Designing an antibody against a DUF6294 domain-containing protein

The target is a DUF6294 domain-containing protein from a Candidatus Rokubacteria bacterium: MAIFPSVGGRRGFKSWTWSDWTIGDLHLEYGTLTLESRGRAHFECVTYTTRRNGPDHWWAGFSLETREGVKLHAEPPRAGIAMPDDGPGVRYRWSFDFSYEASNFARIARVVQNAAR

The starting antibody Fv, numbered sequentially along each chain, is: VH: EVQLQESGPSLVKPSQTLSLTCSVTGDSNTNILRSWIRKFPGNKLEYMGYIDYRGNTYYHPSLKSRISITRDTSKNQYYLQLNSVTTEDTATYYCARGSSSYWGQGTSVTVSS VL: DIVLTQSPATLSVTPGDSVSLSCRASQSVEDFLHWYQQKSHESPRLLIKYATILESGIPSRFSGSGSGTDFTLSINSVETEDFGMYFCQQDKNDPSTFGGGTKLEIK

Folding the sequences together gives this model.
Amino acid sequence: MAIFPSVGGRRGFKSWTWSDWTIGDLHLEYGTLTLESRGRAHFECVTYTTRRNGPDHWWAGFSLETREGVKLHAEPPRAGIAMPDDGPGVRYRWSFDFSYEASNFARIARVVQNAAR
Amino acid sequence: EVQLQESGPSLVKPSQTLSLTCSVTGDSNTNILRSWIRKFPGNKLEYMGYIDYRGNTYYHPSLKSRISITRDTSKNQYYLQLNSVTTEDTATYYCARGSSSYWGQGTSVTVSS
Amino acid sequence: DIVLTQSPATLSVTPGDSVSLSCRASQSVEDFLHWYQQKSHESPRLLIKYATILESGIPSRFSGSGSGTDFTLSINSVETEDFGMYFCQQDKNDPSTFGGGTKLEIK
Repeated sequence: MAIFPSVGGRRGFKSWTWSDWTIGDLHLEYGTLTLESRGRAHFECVTYTTRRNGPDHWWAGFSLETREGVKLHAEPPRAGIAMPDDGPGVRYRWSFDFSYEASNFARIARVVQNAAR
Repeated sequence: EVQLQESGPSLVKPSQTLSLTCSVTGDSNTNILRSWIRKFPGNKLEYMGYIDYRGNTYYHPSLKSRISITRDTSKNQYYLQLNSVTTEDTATYYCARGSSSYWGQGTSVTVSS
Repeated sequence: DIVLTQSPATLSVTPGDSVSLSCRASQSVEDFLHWYQQKSHESPRLLIKYATILESGIPSRFSGSGSGTDFTLSINSVETEDFGMYFCQQDKNDPSTFGGGTKLEIK
């Protein structure tokens, strides 16, 4: 099931937030992608797993798109932090950065997280 | 929009089993955790446990010998059983979506002879 | 279990005052600390998540700070609808636990 983010931001920044997204045993409890007008992107999130045999990973990638759905940047999925099974329900915070073409900042109006396990 | 409604008896006798139902409407996320939390007289809150989409459960250690959380996914209903209740189990019982981000209306349960 | 100690147990204030409510954890919970409001005859309502993040729809007069073991909920210029109980919760580790609450009441 696809989860669409809430949109936010302030001058020179745009943000998209996902909450309570689940893929099987994997949970993205809270995650935010923040774009800076200078072409920096920061993804930060809280994940956990309810599976008792690990390690589990939430994989996150991103498509940065115009309002019309034209893809301006494709960030391939990468594995997040390993979530070993020392007790399901333990929360993990992790983040990563990537770059995108700064001249596209004004045109980016949609973000799709391409998530997997 | 998401609605959670607890239901069950408001009065239970000591040594009996408390059985409560959480009925969920308007929530398409079938994989999210479902939790039970209770509030005692005097405003003490206790996280009782949760159930995931596979039916795996976590129970508070102090309740582990007496608690059961189950579900019927076809009805989108979640159930709490608490065995061998005493007057100390008198509380308002809530179901919650996710760990505890959204709470039902609560149902008051008194354990009394 | 991680014990959360809230202080004071009761705060009596006049509308317009600014207040701070404390929550202290017995061991580090990092920023996995959340604040709830519960008014009489209502369910708890999430105000602040992850110590500092204001939940959508919550007035900006509410704010949270802290990390590790010491946390504060602040209300800038208390309004009459703010009176009630306030709870902190940690969910870094199972079992998730709650503080004993602070009652905010009219002086």

Every structure and binding outcome here is computed, and none has been measured.

We begin with heavy-chain I32→V + light-chain K92→L. The isoleucine rests against target D20, and the lysine hydrogen-bonds to the backbone of target R91. Would this variant hurt the predicted grip? Yes, badly, and it cannot be placed reliably on the target. Leucine's side chain cannot donate a hydrogen bond, which may matter, but either change could be responsible. The starting design remains the running best.

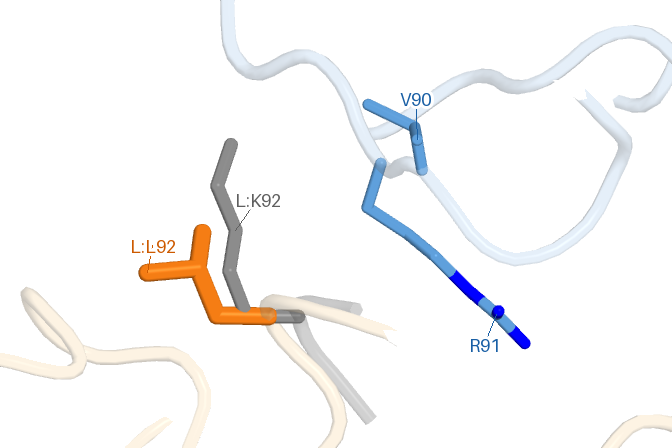
Light-chain K92→L near target V90 and R91, with the old side chain gray, the new one orange and target residues blue. Here and below, any dashes link polar atoms that lie close in one sampled model; the text goes by what most predictions agree on, which may be fewer bonds.

Is heavy-chain L33→K + S99→A an upgrade or a downgrade? L33 lies against target H27 and Y48, while S99 hydrogen-bonds to target R91. A predicted downgrade, with the docking left uncertain. A charged lysine may sit poorly against those rings, though the serine's hydroxyl disappears too.

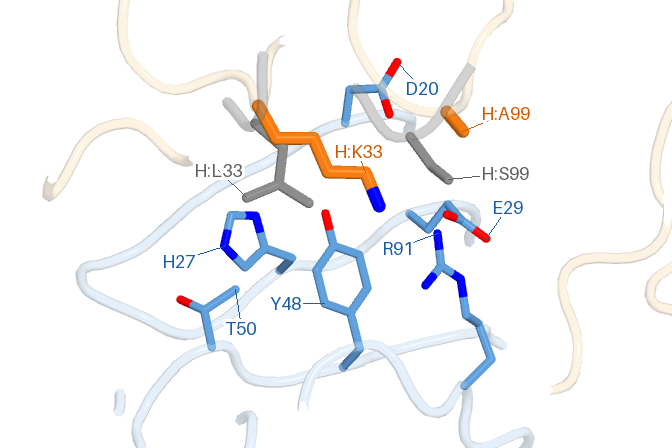
Heavy-chain L33→K + S99→A with target D20, H27, E29, Y48, T50 and R91.

Suppose we introduce heavy-chain R54→Y + light-chain D31→E, where the old residues form salt bridges with target D25 and R93, respectively. What happens? Binding would probably weaken sharply, and no trustworthy complex emerges. Glutamate keeps the negative charge at greater length, whereas tyrosine gives up the positive one, making it the more obvious suspect.

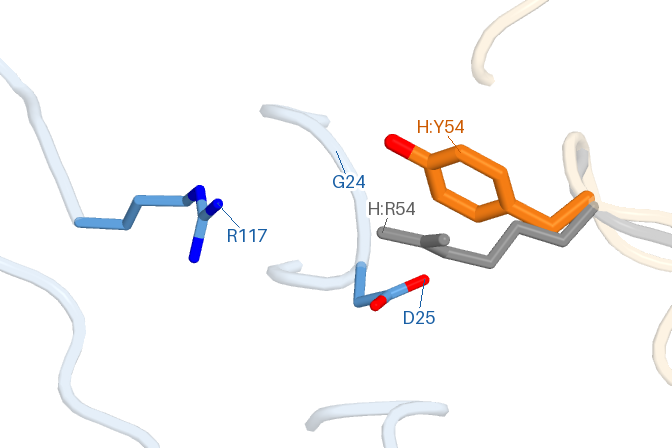
Heavy-chain R54→Y near target G24, D25 and R117.

Take heavy-chain R97→N + light-chain F32→E. The arginine pairs with target D20, and the phenylalanine leans on target V46 and R91. Would the grip suffer? Yes, severely in the prediction, which finds no dependable placement. Asparagine cannot keep the salt bridge, and glutamate puts a charge beside a greasy valine, so both are plausible culprits.

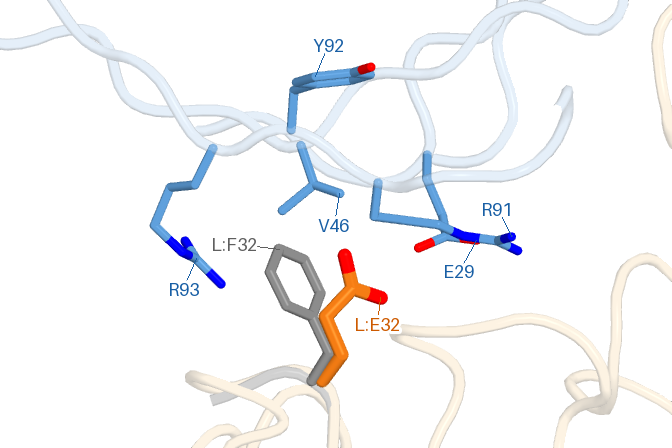
Light-chain F32→E, overlaid on the earlier design's pose, with target E29, V46, R91, Y92 and R93.

Light-chain D31 forms a salt bridge with target R93. Light-chain D91 forms one with target R91, but also sits near the negative target E29. Is D31→S + D91→K an upgrade or a downgrade? A predicted upgrade, and the pair enters the running best. S31 hydrogen-bonds to R93, K91 bridges to E29, and light-chain F32 now also reaches target Y92 and R93. Relieving the repulsion with E29 may help, although the two changes share the credit.

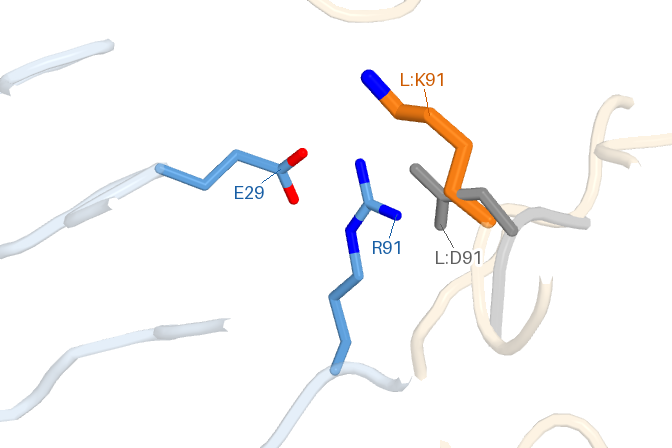
Light-chain D91→K with target E29 and R91.

Suppose we make heavy-chain R54→T + light-chain Y50→Q. The arginine pairs with target D25, while the tyrosine hydrogen-bonds to target E29 and covers target Y30 and V46. What follows? Binding would likely fall steeply, leaving the arrangement unresolved. Threonine lacks arginine's reach and charge, and glutamine, though able to hydrogen-bond, has no ring to offer.

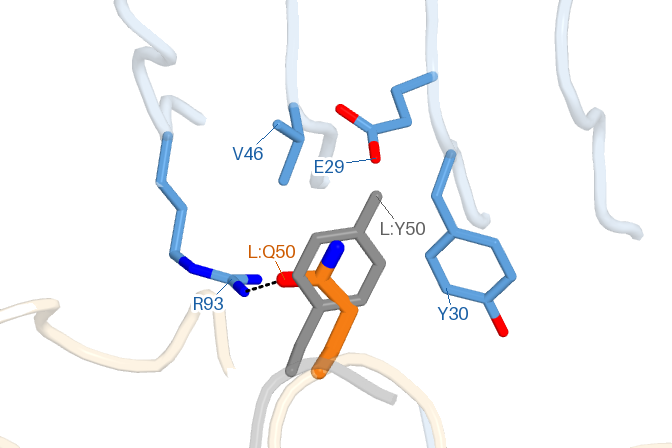
Light-chain Y50→Q with target E29, Y30, V46 and R93.

Would heavy-chain L33→T + light-chain F32→V hurt the grip? The leucine touches target H27, Y48 and T50, and the phenylalanine spans target V46, R91, Y92 and R93. Yes, predicted binding is much weaker, without a credible docking. Both replacements are smaller and branch near the backbone, so they probably leave gaps.

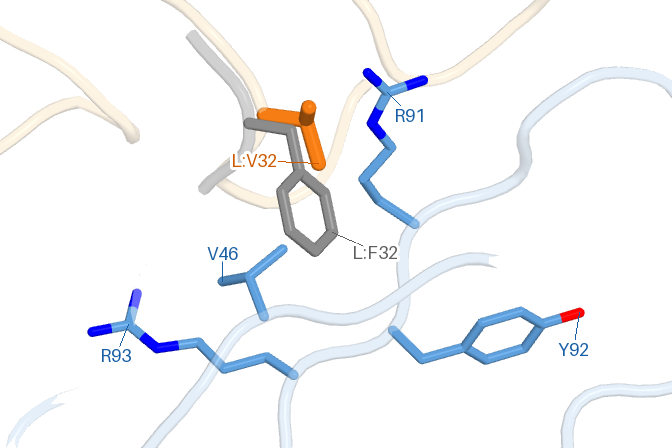
Light-chain F32→V, overlaid on the earlier design's pose, with target V46, R91, Y92 and R93.

Consider heavy-chain I32→R + light-chain Y50→I, replacing the residue against target D20 and the ring against target E29, Y30 and V46. Upgrade or downgrade? A large predicted downgrade, with no reliable complex. Arginine might seem a natural partner for D20, but may not fit. Isoleucine, meanwhile, offers neither tyrosine's flat face nor its hydroxyl.

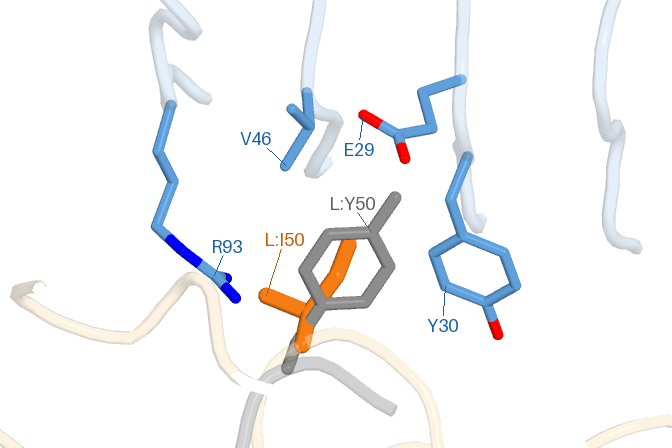
Light-chain Y50→I with target E29, Y30, V46 and R93.

Suppose heavy-chain L33→H + R54→F puts rings in place of the leucine beside target H27, Y48 and T50 and the arginine paired with target D25. What then? Binding would probably be far weaker, and the placement is doubtful. Histidine is more polar than leucine, and phenylalanine offers no charge to D25; either might explain it.

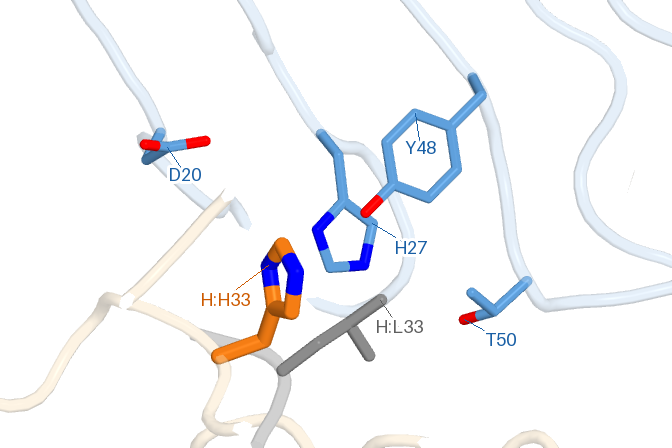
Heavy-chain L33→H with target D20, H27, Y48 and T50.

Would light-chain F32→H + N93→P hurt the grip? F32 lies across target V46 and R91 through R93, whereas N93 only grazes target V90. Yes, the predicted loss is large and the docking uncertain. Histidine keeps a ring, but a smaller, more polar one, and proline could distort the third light-chain binding loop.

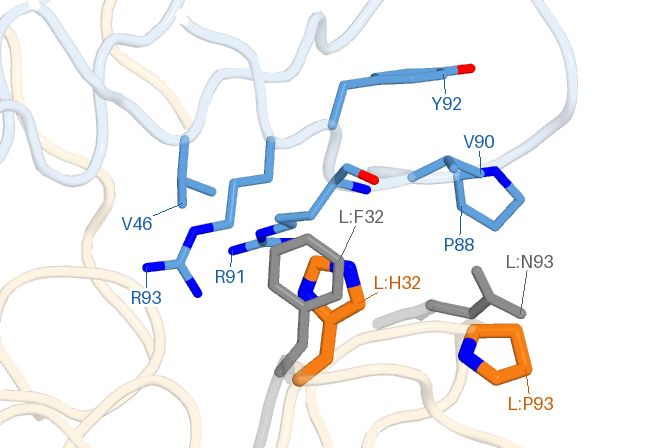
Light-chain F32→H + N93→P, overlaid on the earlier design's pose, with target V46, P88, V90, R91, Y92 and R93.

Neither heavy-chain Y58 nor light-chain T52 makes lasting contact with the target. Is Y58→F + T52→S an upgrade or a downgrade? A predicted upgrade, and both join the running best. The new residues also stay clear of the target, but heavy-chain R54 now touches target G24, and heavy-chain N56 hydrogen-bonds to target D25 and meets target R51. Perhaps the second heavy-chain loop settles differently, an indirect effect we cannot assign to either change.

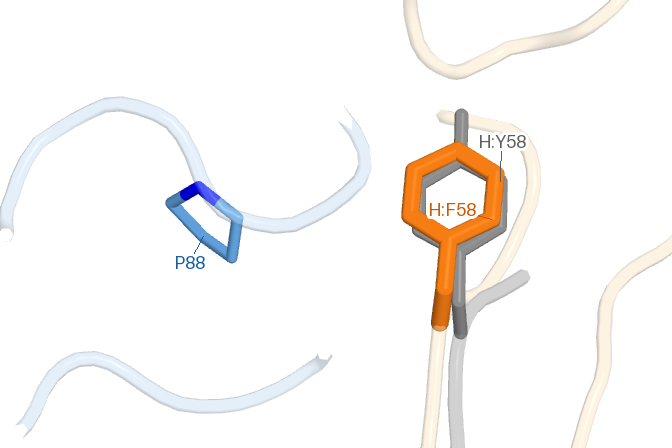
Heavy-chain Y58→F with target P88.

Suppose we try heavy-chain I32→R + S99→K, where the isoleucine meets target D20 and the serine hydrogen-bonds to target R91. What happens? Binding would likely drop sharply, with no convincing placement. Two long, positive side chains may crowd the interface, and the lysine could repel R91.

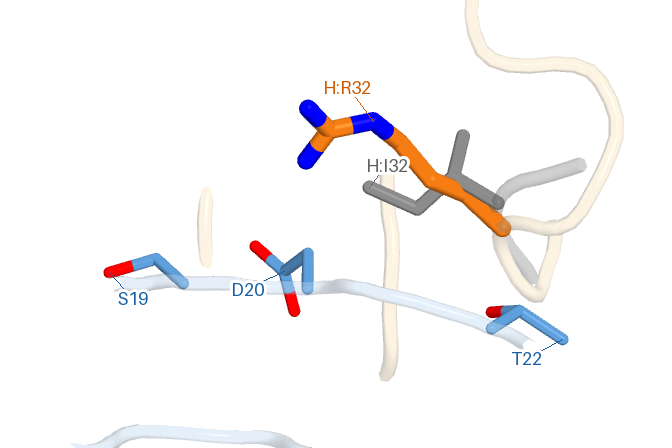
Heavy-chain I32→R, overlaid on the earlier design's pose, with target S19, D20 and T22.

Would heavy-chain I32→V + G55→E hurt the grip? I32 rests against target D20, and G55 has no persistent contact. No, predicted binding improves, and the running best takes both. V32 still touches D20 and E55 finds no steady partner, so the contacts do not explain the gain. Since valine is tolerated here, light-chain K92→L becomes the likelier cause of the first step's loss, although the surrounding design has changed.

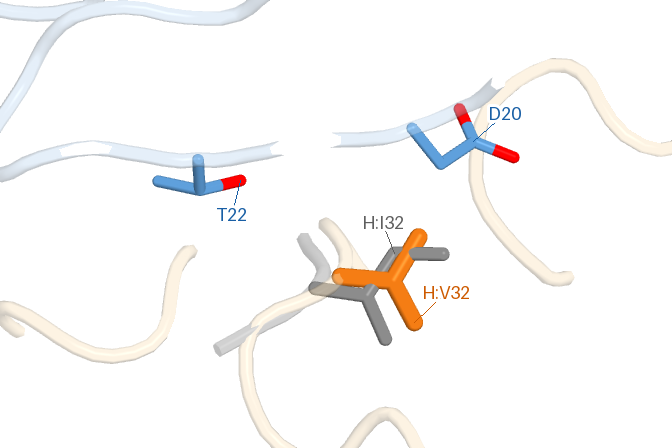
Heavy-chain I32→V with target D20 and T22.

Heavy-chain Y50 lies against target T50, and light-chain K92 hydrogen-bonds to the backbone of target R91 through both its backbone and its side chain. Is heavy-chain Y50→T + light-chain K92→Y an upgrade or a downgrade? A steep predicted downgrade, with the complex left in doubt. Threonine may be too short to reach, and tyrosine, like leucine earlier, lacks lysine's flexible, amine-tipped arm.

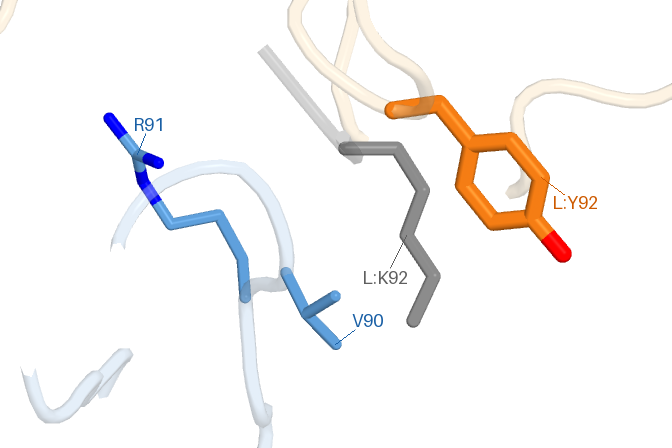
Light-chain K92→Y with target V90 and R91.

Suppose we introduce heavy-chain Y53→G + S99→A. Y53 touches target T22 and G24 and hydrogen-bonds to the G24 backbone, while S99 by now only brushes target D20 and E29. What happens? Binding would likely improve, and the pair is carried into the running best.

G53 makes no steady contact, but A99 nestles against E29 and hydrogen-bonds to D20 through its backbone. Heavy-chain D52 gains contact and a hydrogen bond with target H27, heavy-chain N31 trades its backbone hydrogen bond with T22 for simple contact, and light-chain K91 loses its salt bridge to E29. Trimming these side chains may let the heavy chain seat more snugly. Alanine's acceptance here also shifts suspicion for the second step toward heavy-chain L33→K.

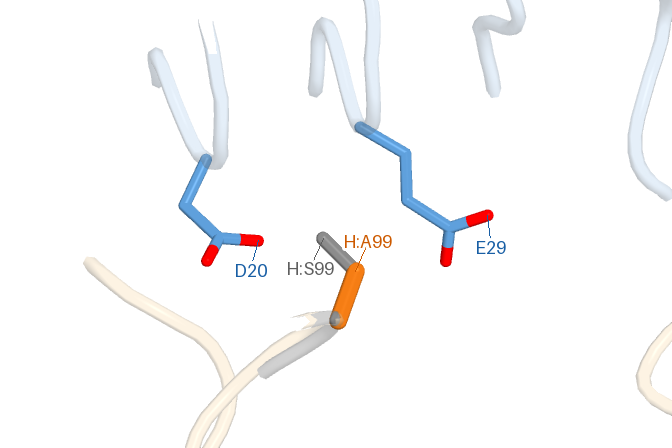
Heavy-chain S99→A with target D20 and E29.

Would heavy-chain Y50→L + light-chain F32→M hurt the grip? The tyrosine meets target T50, and the phenylalanine covers target V46, R91, Y92 and R93. Yes, predicted binding weakens greatly, and no dependable docking appears. Both replacements are hydrophobic, which suggests that at least one site needs the size or flatness of its ring.

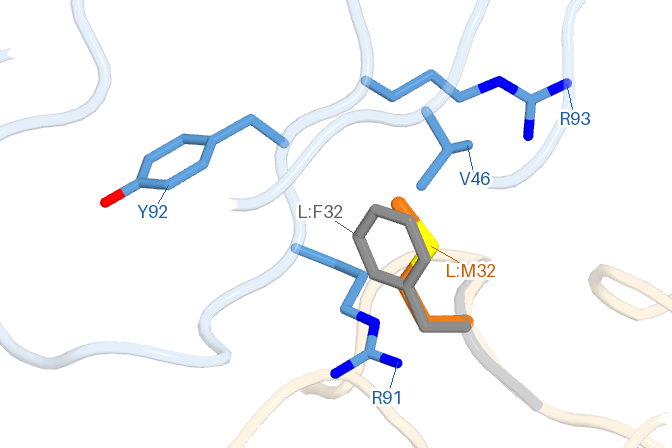
Light-chain F32→M, overlaid on the earlier design's pose, with target V46, R91, Y92 and R93.

The best design overall carries heavy-chain I32→V + Y53→G + G55→E + Y58→F + S99→A and light-chain D31→S + T52→S + D91→K. Its interface is modelled with confidence, and its predicted binding is far better than at the start. Its sequence is: VH: EVQLQESGPSLVKPSQTLSLTCSVTGDSNTNVLRSWIRKFPGNKLEYMGYIDGRENTFYHPSLKSRISITRDTSKNQYYLQLNSVTTEDTATYYCARGASSYWGQGTSVTVSS VL: DIVLTQSPATLSVTPGDSVSLSCRASQSVESFLHWYQQKSHESPRLLIKYASILESGIPSRFSGSGSGTDFTLSINSVETEDFGMYFCQQKKNDPSTFGGGTKLEIK

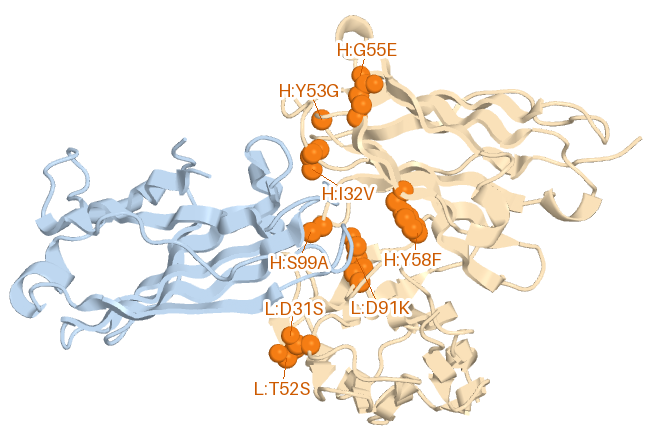
The final complex, with the target pale blue, the binder pale orange and side chains that differ from the start as orange spheres.

So what does this target want? Because every change came paired, the preferences are inferences. On the light chain, the predictions favor aromatic rings at F32, across target V46 and R91 through R93, and at Y50, against target E29, Y30 and V46. They favor K92 for holding the target R91 backbone, and S31 with K91 over the original aspartates, even though K91 ends up near the like-charged R91.

On the heavy chain, they favor R97 paired with target D20, a compact hydrophobic residue at 32, leucine at 33 against target Y48, and tyrosine at 50 against target T50. R54 is worth keeping beside target G24 and D25, although it finishes without its salt bridge and near target R117. D52 and N56 supply hydrogen bonds nearby, and small residues at 53 and 99 work well together.

The predictions argue against replacing the light-chain rings or heavy-chain Y50, putting polar residues at heavy-chain 33, using uncharged ones at heavy-chain 54 or light-chain 92, and forcing long, positive side chains into heavy-chain 32 and 99.